The target is elongation factor P from Alphaproteobacteria, possibly a single domain of it: MPQAGRLDTLPIGTYQCTLPGDASGPAWHRVPDADFTILNASSYEAKGSSGVYLLRGDLVTFTRGPLKGTTLERTGRIMLRERADDGTLGEMRCVRAGQAD

The starting design is an 80-residue minibinder: SEIEEFIKMMVEGFFEYFKENGGSPEEMPEAFLNNLDRAGLSKKLKKKGIKIFKKVAKKNDEEAVKALEKILKIIEKKAE

Predicted starting complex, target first:
């Protein structure tokens, strides 16, 4: 169970996001505009700009930068899921890939 | 500087988040100090970061300043 009030950081690396496909298209889609790279000190980069995130329990909130306002829920050590404004989990998943170049 | 601008962004983000979601007064300063350590900043840059934290905190939650100062005294005592 996530613990509210405990701040931590995500494993460093590039997280690649996908959505499931529908019956009339591919099985799943990359969402490159949602990709981000986690850095030291609660910083991240996305879309060529940097920002700040918070990880509290399993909840990731982007507080500054290009993804500001987005919330994800950590569902595994290196896997996050989109979280909607009403608190429900969305269909988008973001997974830490190998080392970024 | 870019580092000082980043620290300011981080601290403002912390206070905005906790304003909406709540938290204990020492939660923000503890996370802030851990982030400075993880960034590998020099003592000089860490001192600048602490000044930035206090400046932002005075606009948002002065109890966070007091909590930061308590944590710093504990750290200084352990470093003796």
């Amino acid at each position: 169970m996530p613990q509210a009030g405990r701040l931590d950081t995500l494993p460093i690396g590039t997280y690649q996001c996908t959505l499931p496909g529908d019956a009339s298209g591919p099985a799943w889609h990359r969402v490159p505009d949602a990709d981000f790279t986690i850095l030291n000190a609660s910083s991240y980069e996305a879309k060529g700009s940097s920002g700040v995130y918070l990880l509290r329990g399993d909840l990731v909130t982007f507080t500054r930068g290009p993804l500001k306002g987005t919330t994800l829920e950590r569902t595994g050590r290196i896997m996050l899921r989109e979280r909607a404004d009403d608190g429900t989990l969305g269909e988008m998943r973001c997974v830490r890939a190998g080392q970024a170049d | 500087s870019e580092i000082e601008e980043f620290i300011k962004m981080m601290v403002e983000g912390f206070f905005e988040y906790f304003k909406e979601n709540g938290g204990s007064p020492e939660e923000m300063p503890e996370a802030f100090l851990n982030n400075l350590d993880r960034a590998g900043l020099s003592k000089k840059l860490k001192k600048k970061g602490i000044k930035i934290f206090k400046k932002v905190a005075k606009k948002n939650d002065e109890e966070a300043v007091k909590a930061l100062e308590k944590i710093l005294k504990i750290i200084e005592k352990k470093a003796e």

The site is a patch of target strands, including V52, L54, R56, T61, T63 and R64, bordered by loops that carry residues 5 to 9, A41 and S42. The binder's first helix lies along the strands, and its second reaches the loops. All structures and binding effects here are predicted by computation, and none is an experimental result.

We begin with G13->D and A31->G. Binder G13, in the first helix, only grazes target T63 and R64, while A31, in the second, rests against target L7. The result is expected to be a stronger binder and becomes the working design. D13 hydrogen-bonds to T63 and forms a salt bridge with R64, replacing those from binder E12 and E16. G31 keeps little contact with L7. A short acid that engages both a hydroxyl and a positive charge plausibly explains the gain, though neither mutation is tested alone.

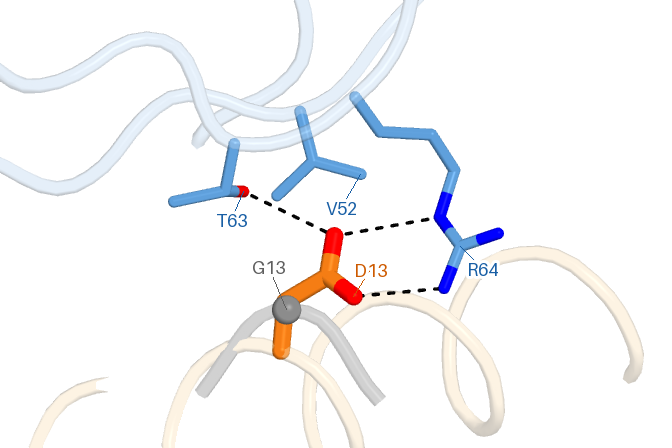
G13->D near target V52, T63 and R64, with the old side chain in gray, the new one in orange and target residues in blue. Throughout, dashed lines are the polar contacts of just the one model drawn; the text goes by what most predictions agree on, which may be fewer bonds.

The next design combines D13->Q, at the link to target T63 and R64, with F14->M, whose original ring lies against target L7 and L54. The pair is computed to be strongly unfavorable, and no reliable binding pose emerges. Glutamine lacks the charge for a salt bridge and methionine is more flexible than a ring, so either could contribute.

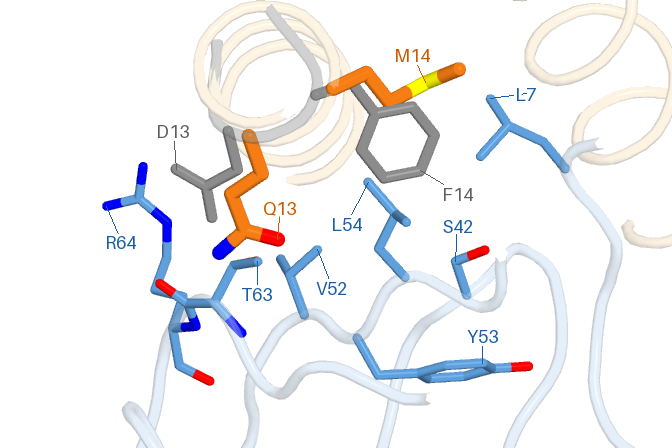
D13->Q and F14->M overlaid on the earlier pose, with target L7, L54, T63 and R64.

F14->L changes that same ring, this time alongside N21->D, at a binder position that just brushes target R56. A much weaker binder is expected. L14 keeps L7 but loses L54, binder Y17 loses target T61, and D21 makes no salt bridge with R56. Poorer packing against the strands may be the cause.

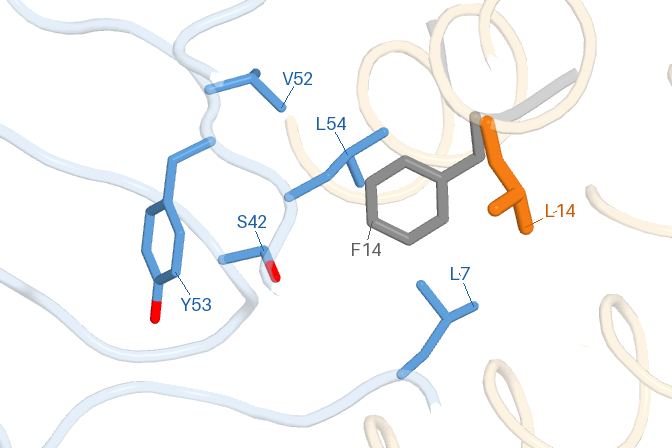
F14->L beside target L7, V52 and L54.

F6->Y and R38->F alter opposite helices. Binder F6 sits against target S43 and V52, while R38 forms a salt bridge with target D8 and a hydrogen bond to target T9. Together they are computed to be highly unfavorable, leaving the binder's placement uncertain. Phenylalanine can make neither polar interaction, and tyrosine's extra hydroxyl may also fit poorly.

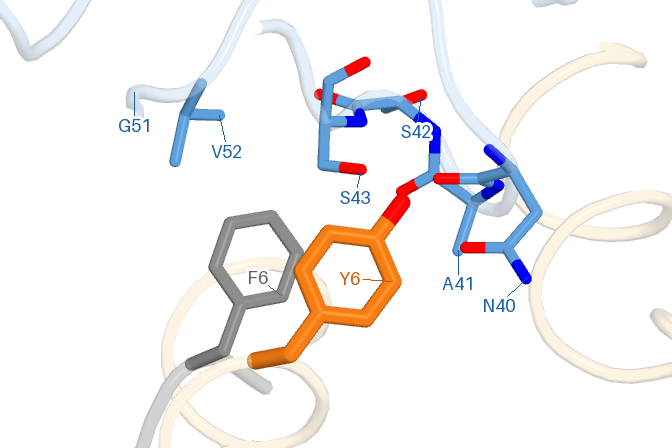
F6->Y overlaid on the earlier pose, near target A41, S43 and V52.

Now F14->M is paired with Y17->P. In the working design, both rings touch target L54, and Y17 also covers target T61. This design is expected to bind far more weakly and has no dependable pose. Proline removes a broad contact surface and lacks the backbone NH that a helix needs, so it probably disturbs the first helix.

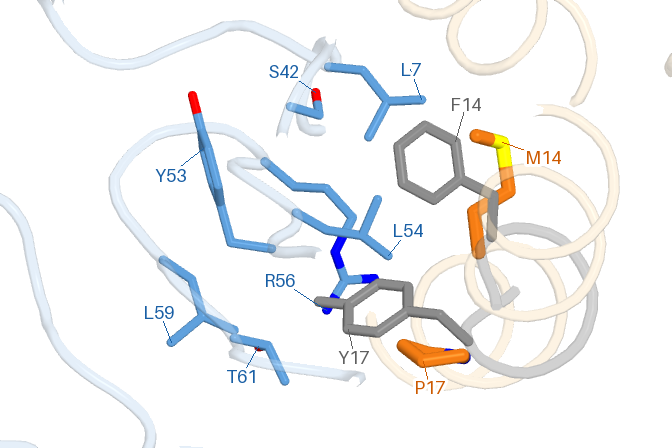
F14->M and Y17->P facing target L7, L54, R56 and T61.

G31->P acts alone, where the second helix passes lightly over target L7. It is computed to be very unfavorable, and the complex cannot be modelled with confidence. Since alanine and glycine both allow a bound pose, proline's constraint on the helical backbone is the likely problem.

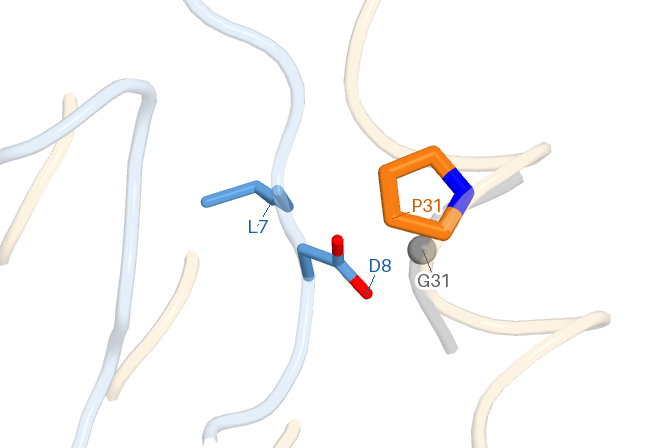
G31->P next to target L7 and D8.

Another design carries F18->E and G23->D. Binder F18 lies against target L7 and R56, and G23, in the loop between the helices, skims R56. The outcome is expected to be a far weaker binder, with no clear pose. Acids might seem suited to an arginine, but glutamate is a poor partner for L7, and the loop may need glycine's flexibility.

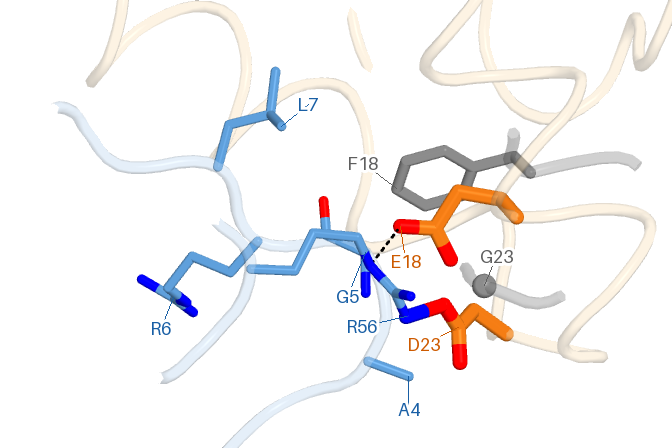
F18->E and G23->D around target L7 and R56.

F18->R changes only the ring that spans target L7 and R56. This mutation is computed to be unfavorable. R18 holds no lasting contact with the target, although binder Y17 and E27 now lean against R56. A positive side chain probably suits neither the nonpolar leucine nor the like-charged arginine.

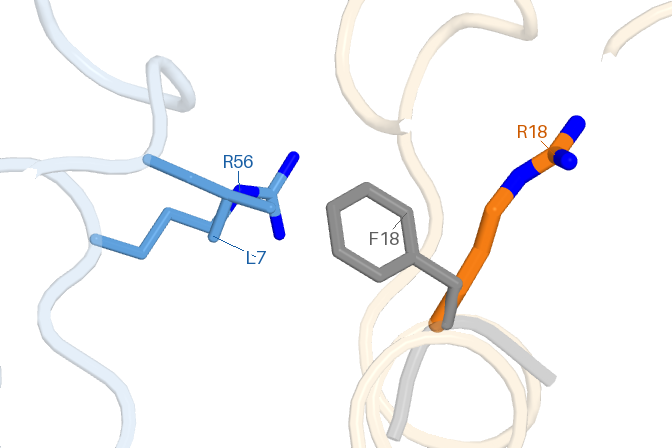
F18->R with target L7 and R56.

With M10->Y and N34->T, we change a first-helix residue that touches target V52 and a second-helix residue at the fringe of target D8. The design is expected to be a weaker binder. Y10 meets target S42 and L54 instead of V52, and T34 stays peripheral. Losing V52 may matter, but other contacts appear, and the balance does not clearly explain the result.

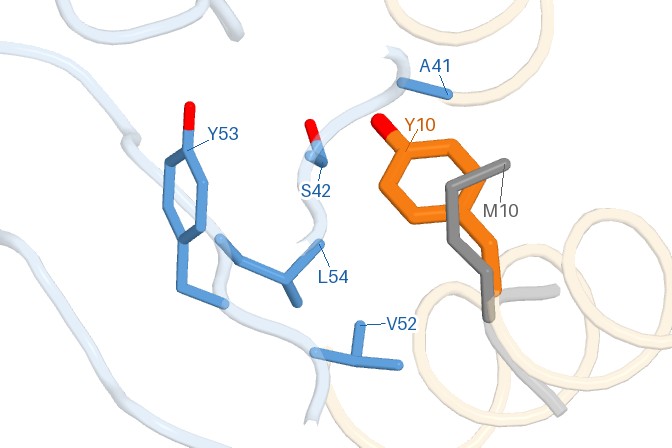
M10->Y among target S42, V52 and L54.

F18->L and R38->E replace the ring over target L7 and R56 and the partner of target D8 and T9. The combination is computed to be strongly unfavorable, with no trustworthy pose. E38 would set a negative charge against D8, and leucine offers R56 no flat face. Their separate effects are unknown.

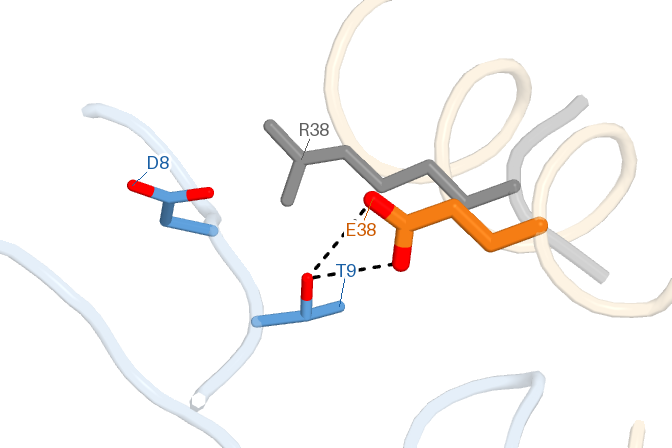
R38->E opposite target D8 and T9.

E12->Y and G22->Y introduce two rings. Binder E12 is now only marginally in touch with target R64, whereas G22 hydrogen-bonds to target R56 through its backbone. We can expect a much weaker binder, and its position on the target is unresolved. Glycine permits backbone angles that are difficult for tyrosine, so the loop may lose the shape needed to meet R56.

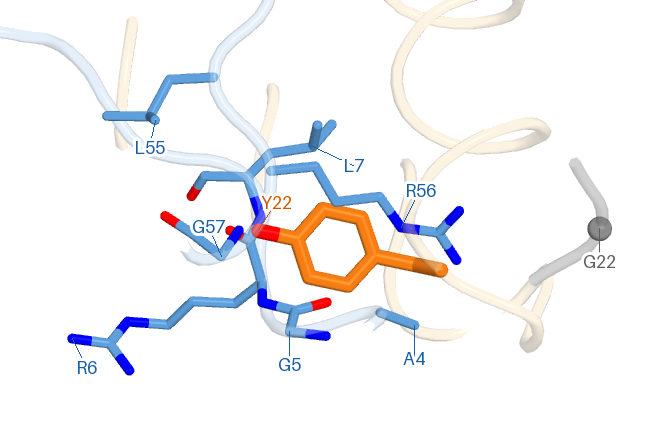
G22->Y overlaid on the earlier pose, near target G5, L7 and R56.

Next come F14->I, at the contact with target L7 and L54, and R38->K, at the contact with target D8 and T9. This pair is computed to be favorable, and both mutations enter the working design. I14 retains both leucines, and K38 retains the salt bridge and hydrogen bond. Binder E12 regains its salt bridge with target R64, Y17 reaches R56, and D13 shifts its packing from R64 to V52. Isoleucine's compact branching may seat the helix better, keeping the L54 contact that leucine lost, but lysine could share the credit.

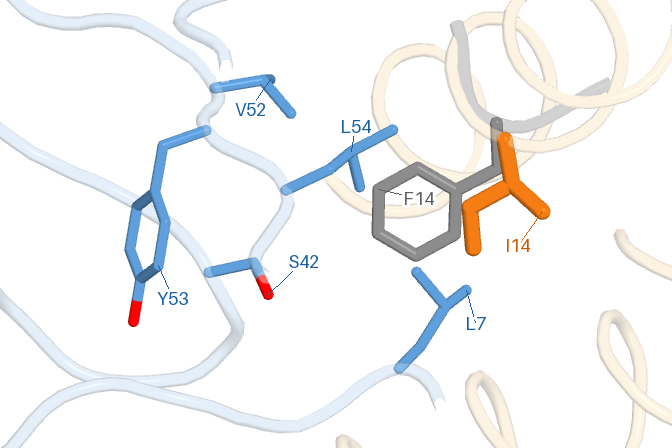
F14->I beside target L7, V52 and L54.

D13->E lengthens the acid that engages target V52, T63 and R64, while F18->L removes the ring from target L7 and R56. The design is expected to be a far weaker binder and yields no convincing pose. Glutamate keeps the charge but may overshoot T63. However, L18 has already appeared in another design with a large predicted loss and could account for this one.

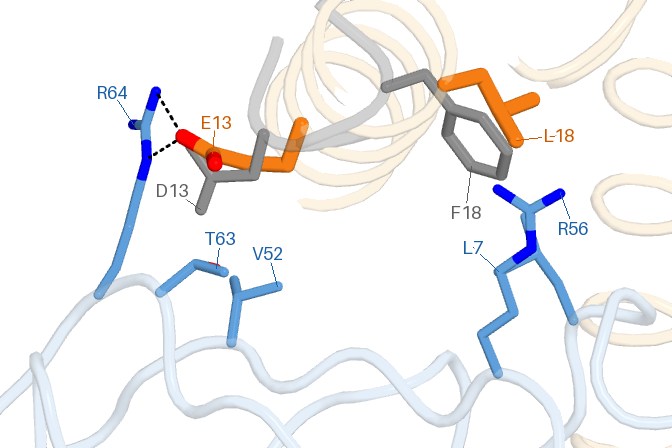
D13->E and F18->L with target L7, R56, T63 and R64.

A39->T enlarges a small second-helix residue nestled against target N40 and A41. On its own, it is computed to be very unfavorable. T39 keeps A41 but loses N40. That modest change hardly explains so large an effect, though a branched side chain may crowd this close approach or strain the helix.

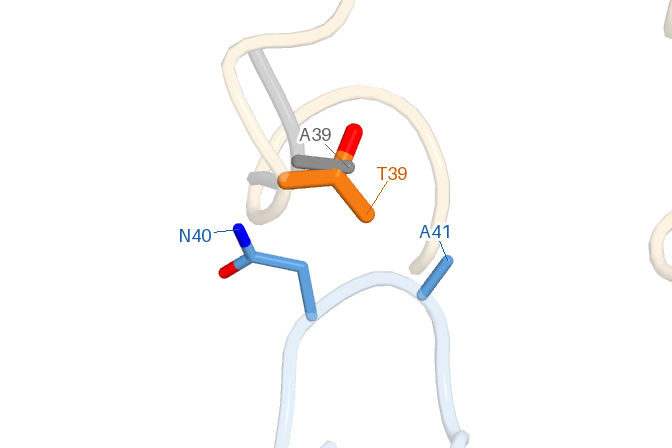
A39->T against target N40 and A41.

E12->K reverses the charge paired with target R64, and F18->N puts a small polar group in place of the ring on target L7 and R56. A much weaker binder is expected. K12 loses the salt bridge, and N18 hydrogen-bonds to R56 but leaves L7. Binder E27 also gains a hydrogen bond to the backbone of target G5. The new bonds apparently cannot offset the lost charge pair and nonpolar contact.

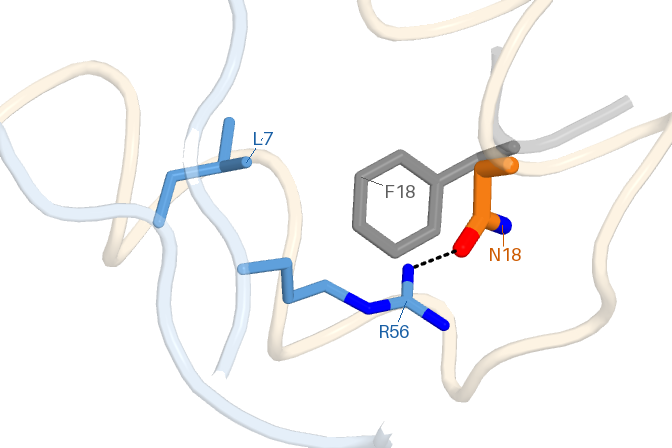
F18->N near target L7 and R56.

E27->N and E30->D change two second-helix glutamates that form salt bridges with target R56 and R6, respectively. They are computed to be highly unfavorable together, and no reliable complex results. Asparagine drops the charge and aspartate shortens the reach, so both bridges may suffer.

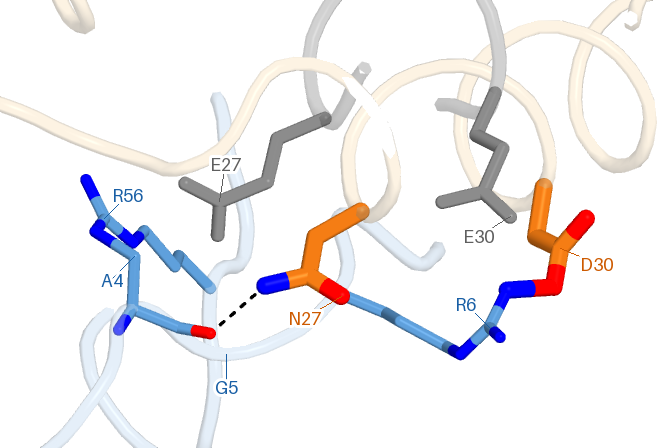
E27->N and E30->D facing target R6 and R56.

M10->L swaps one nonpolar side chain for another against target S42 and V52. The effect is computed to be about neutral, and the working design keeps methionine. L10 makes only glancing contacts, and binder K38 loses its hydrogen bond to target T9, while binder N34 gains one to the backbone of target L7. These changes may roughly cancel.

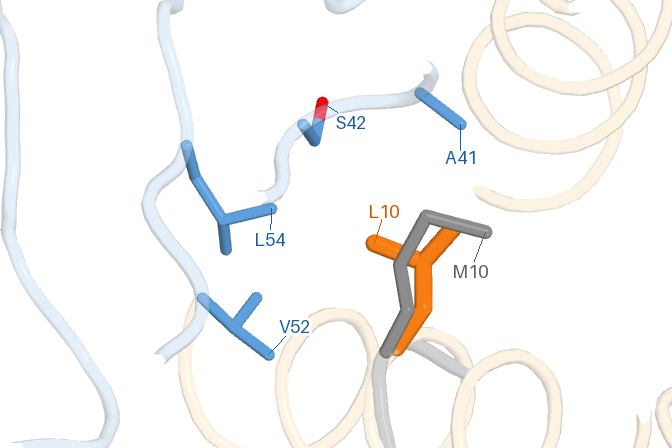
M10->L among target A41, S42, V52 and L54.

N35->I replaces a second-helix residue that touches target A41 and hydrogen-bonds to target S42. It is expected to give a stronger binder and is carried forward. I35 gives up that bond but fits against target L7, T9, A41 and S42. Binder N34 switches its hydrogen bond from target D8 to the backbone of L7, A39 gains a backbone hydrogen bond to target N40, and K38 loses its bond to T9. Filling the space between the two target loops with a nonpolar group seems to outweigh the polar losses.

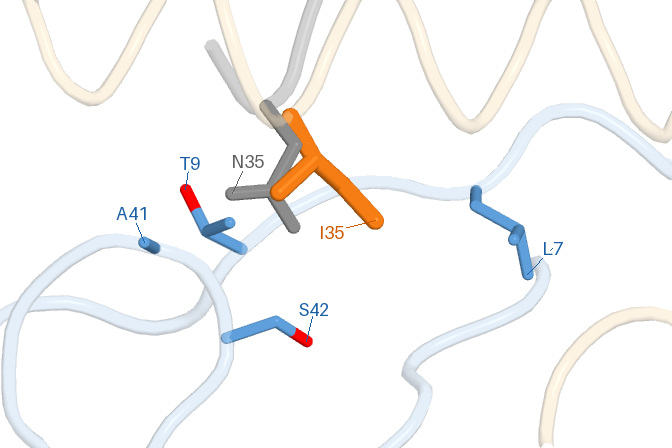
N35->I between target L7, T9, A41 and S42.

The best design overall carries G13->D, F14->I, A31->G, N35->I and R38->K. Its interface is modelled with confidence, and it is expected to be a far stronger binder than the start.

Its sequence is: SEIEEFIKMMVEDIFEYFKENGGSPEEMPEGFLNILDKAGLSKKLKKKGIKIFKKVAKKNDEEAVKALEKILKIIEKKAE

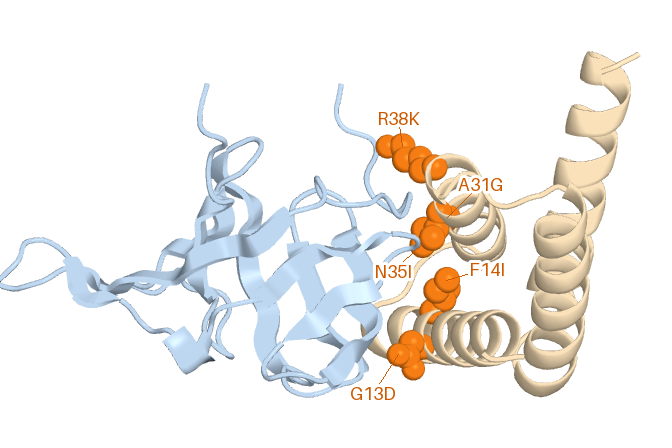
The final complex, with the target in pale blue, the binder in pale orange and side chains that differ from the start as orange spheres.

For this target, the predictions favor a nonpolar center built around its L7, V52 and L54. On the binder, that means isoleucine at 14 and 35, aromatic rings at 6, 17 and 18, and methionine or leucine at 10. Around this center they favor matched charges: aspartate at 13 and glutamate at 12 for target R64, glutamate at 27 for R56, and a positive residue at 38 for D8. Binder positions 22, 31 and 39 appear best kept small.

The predictions argue against proline in the contacting helices, losing the ring at 18, threonine at 39, and removing or reversing the paired charges. The evidence is clearest for I35, F18 and A39 and against P31, since single mutations test them. Most other preferences are inferred from mutations made in pairs.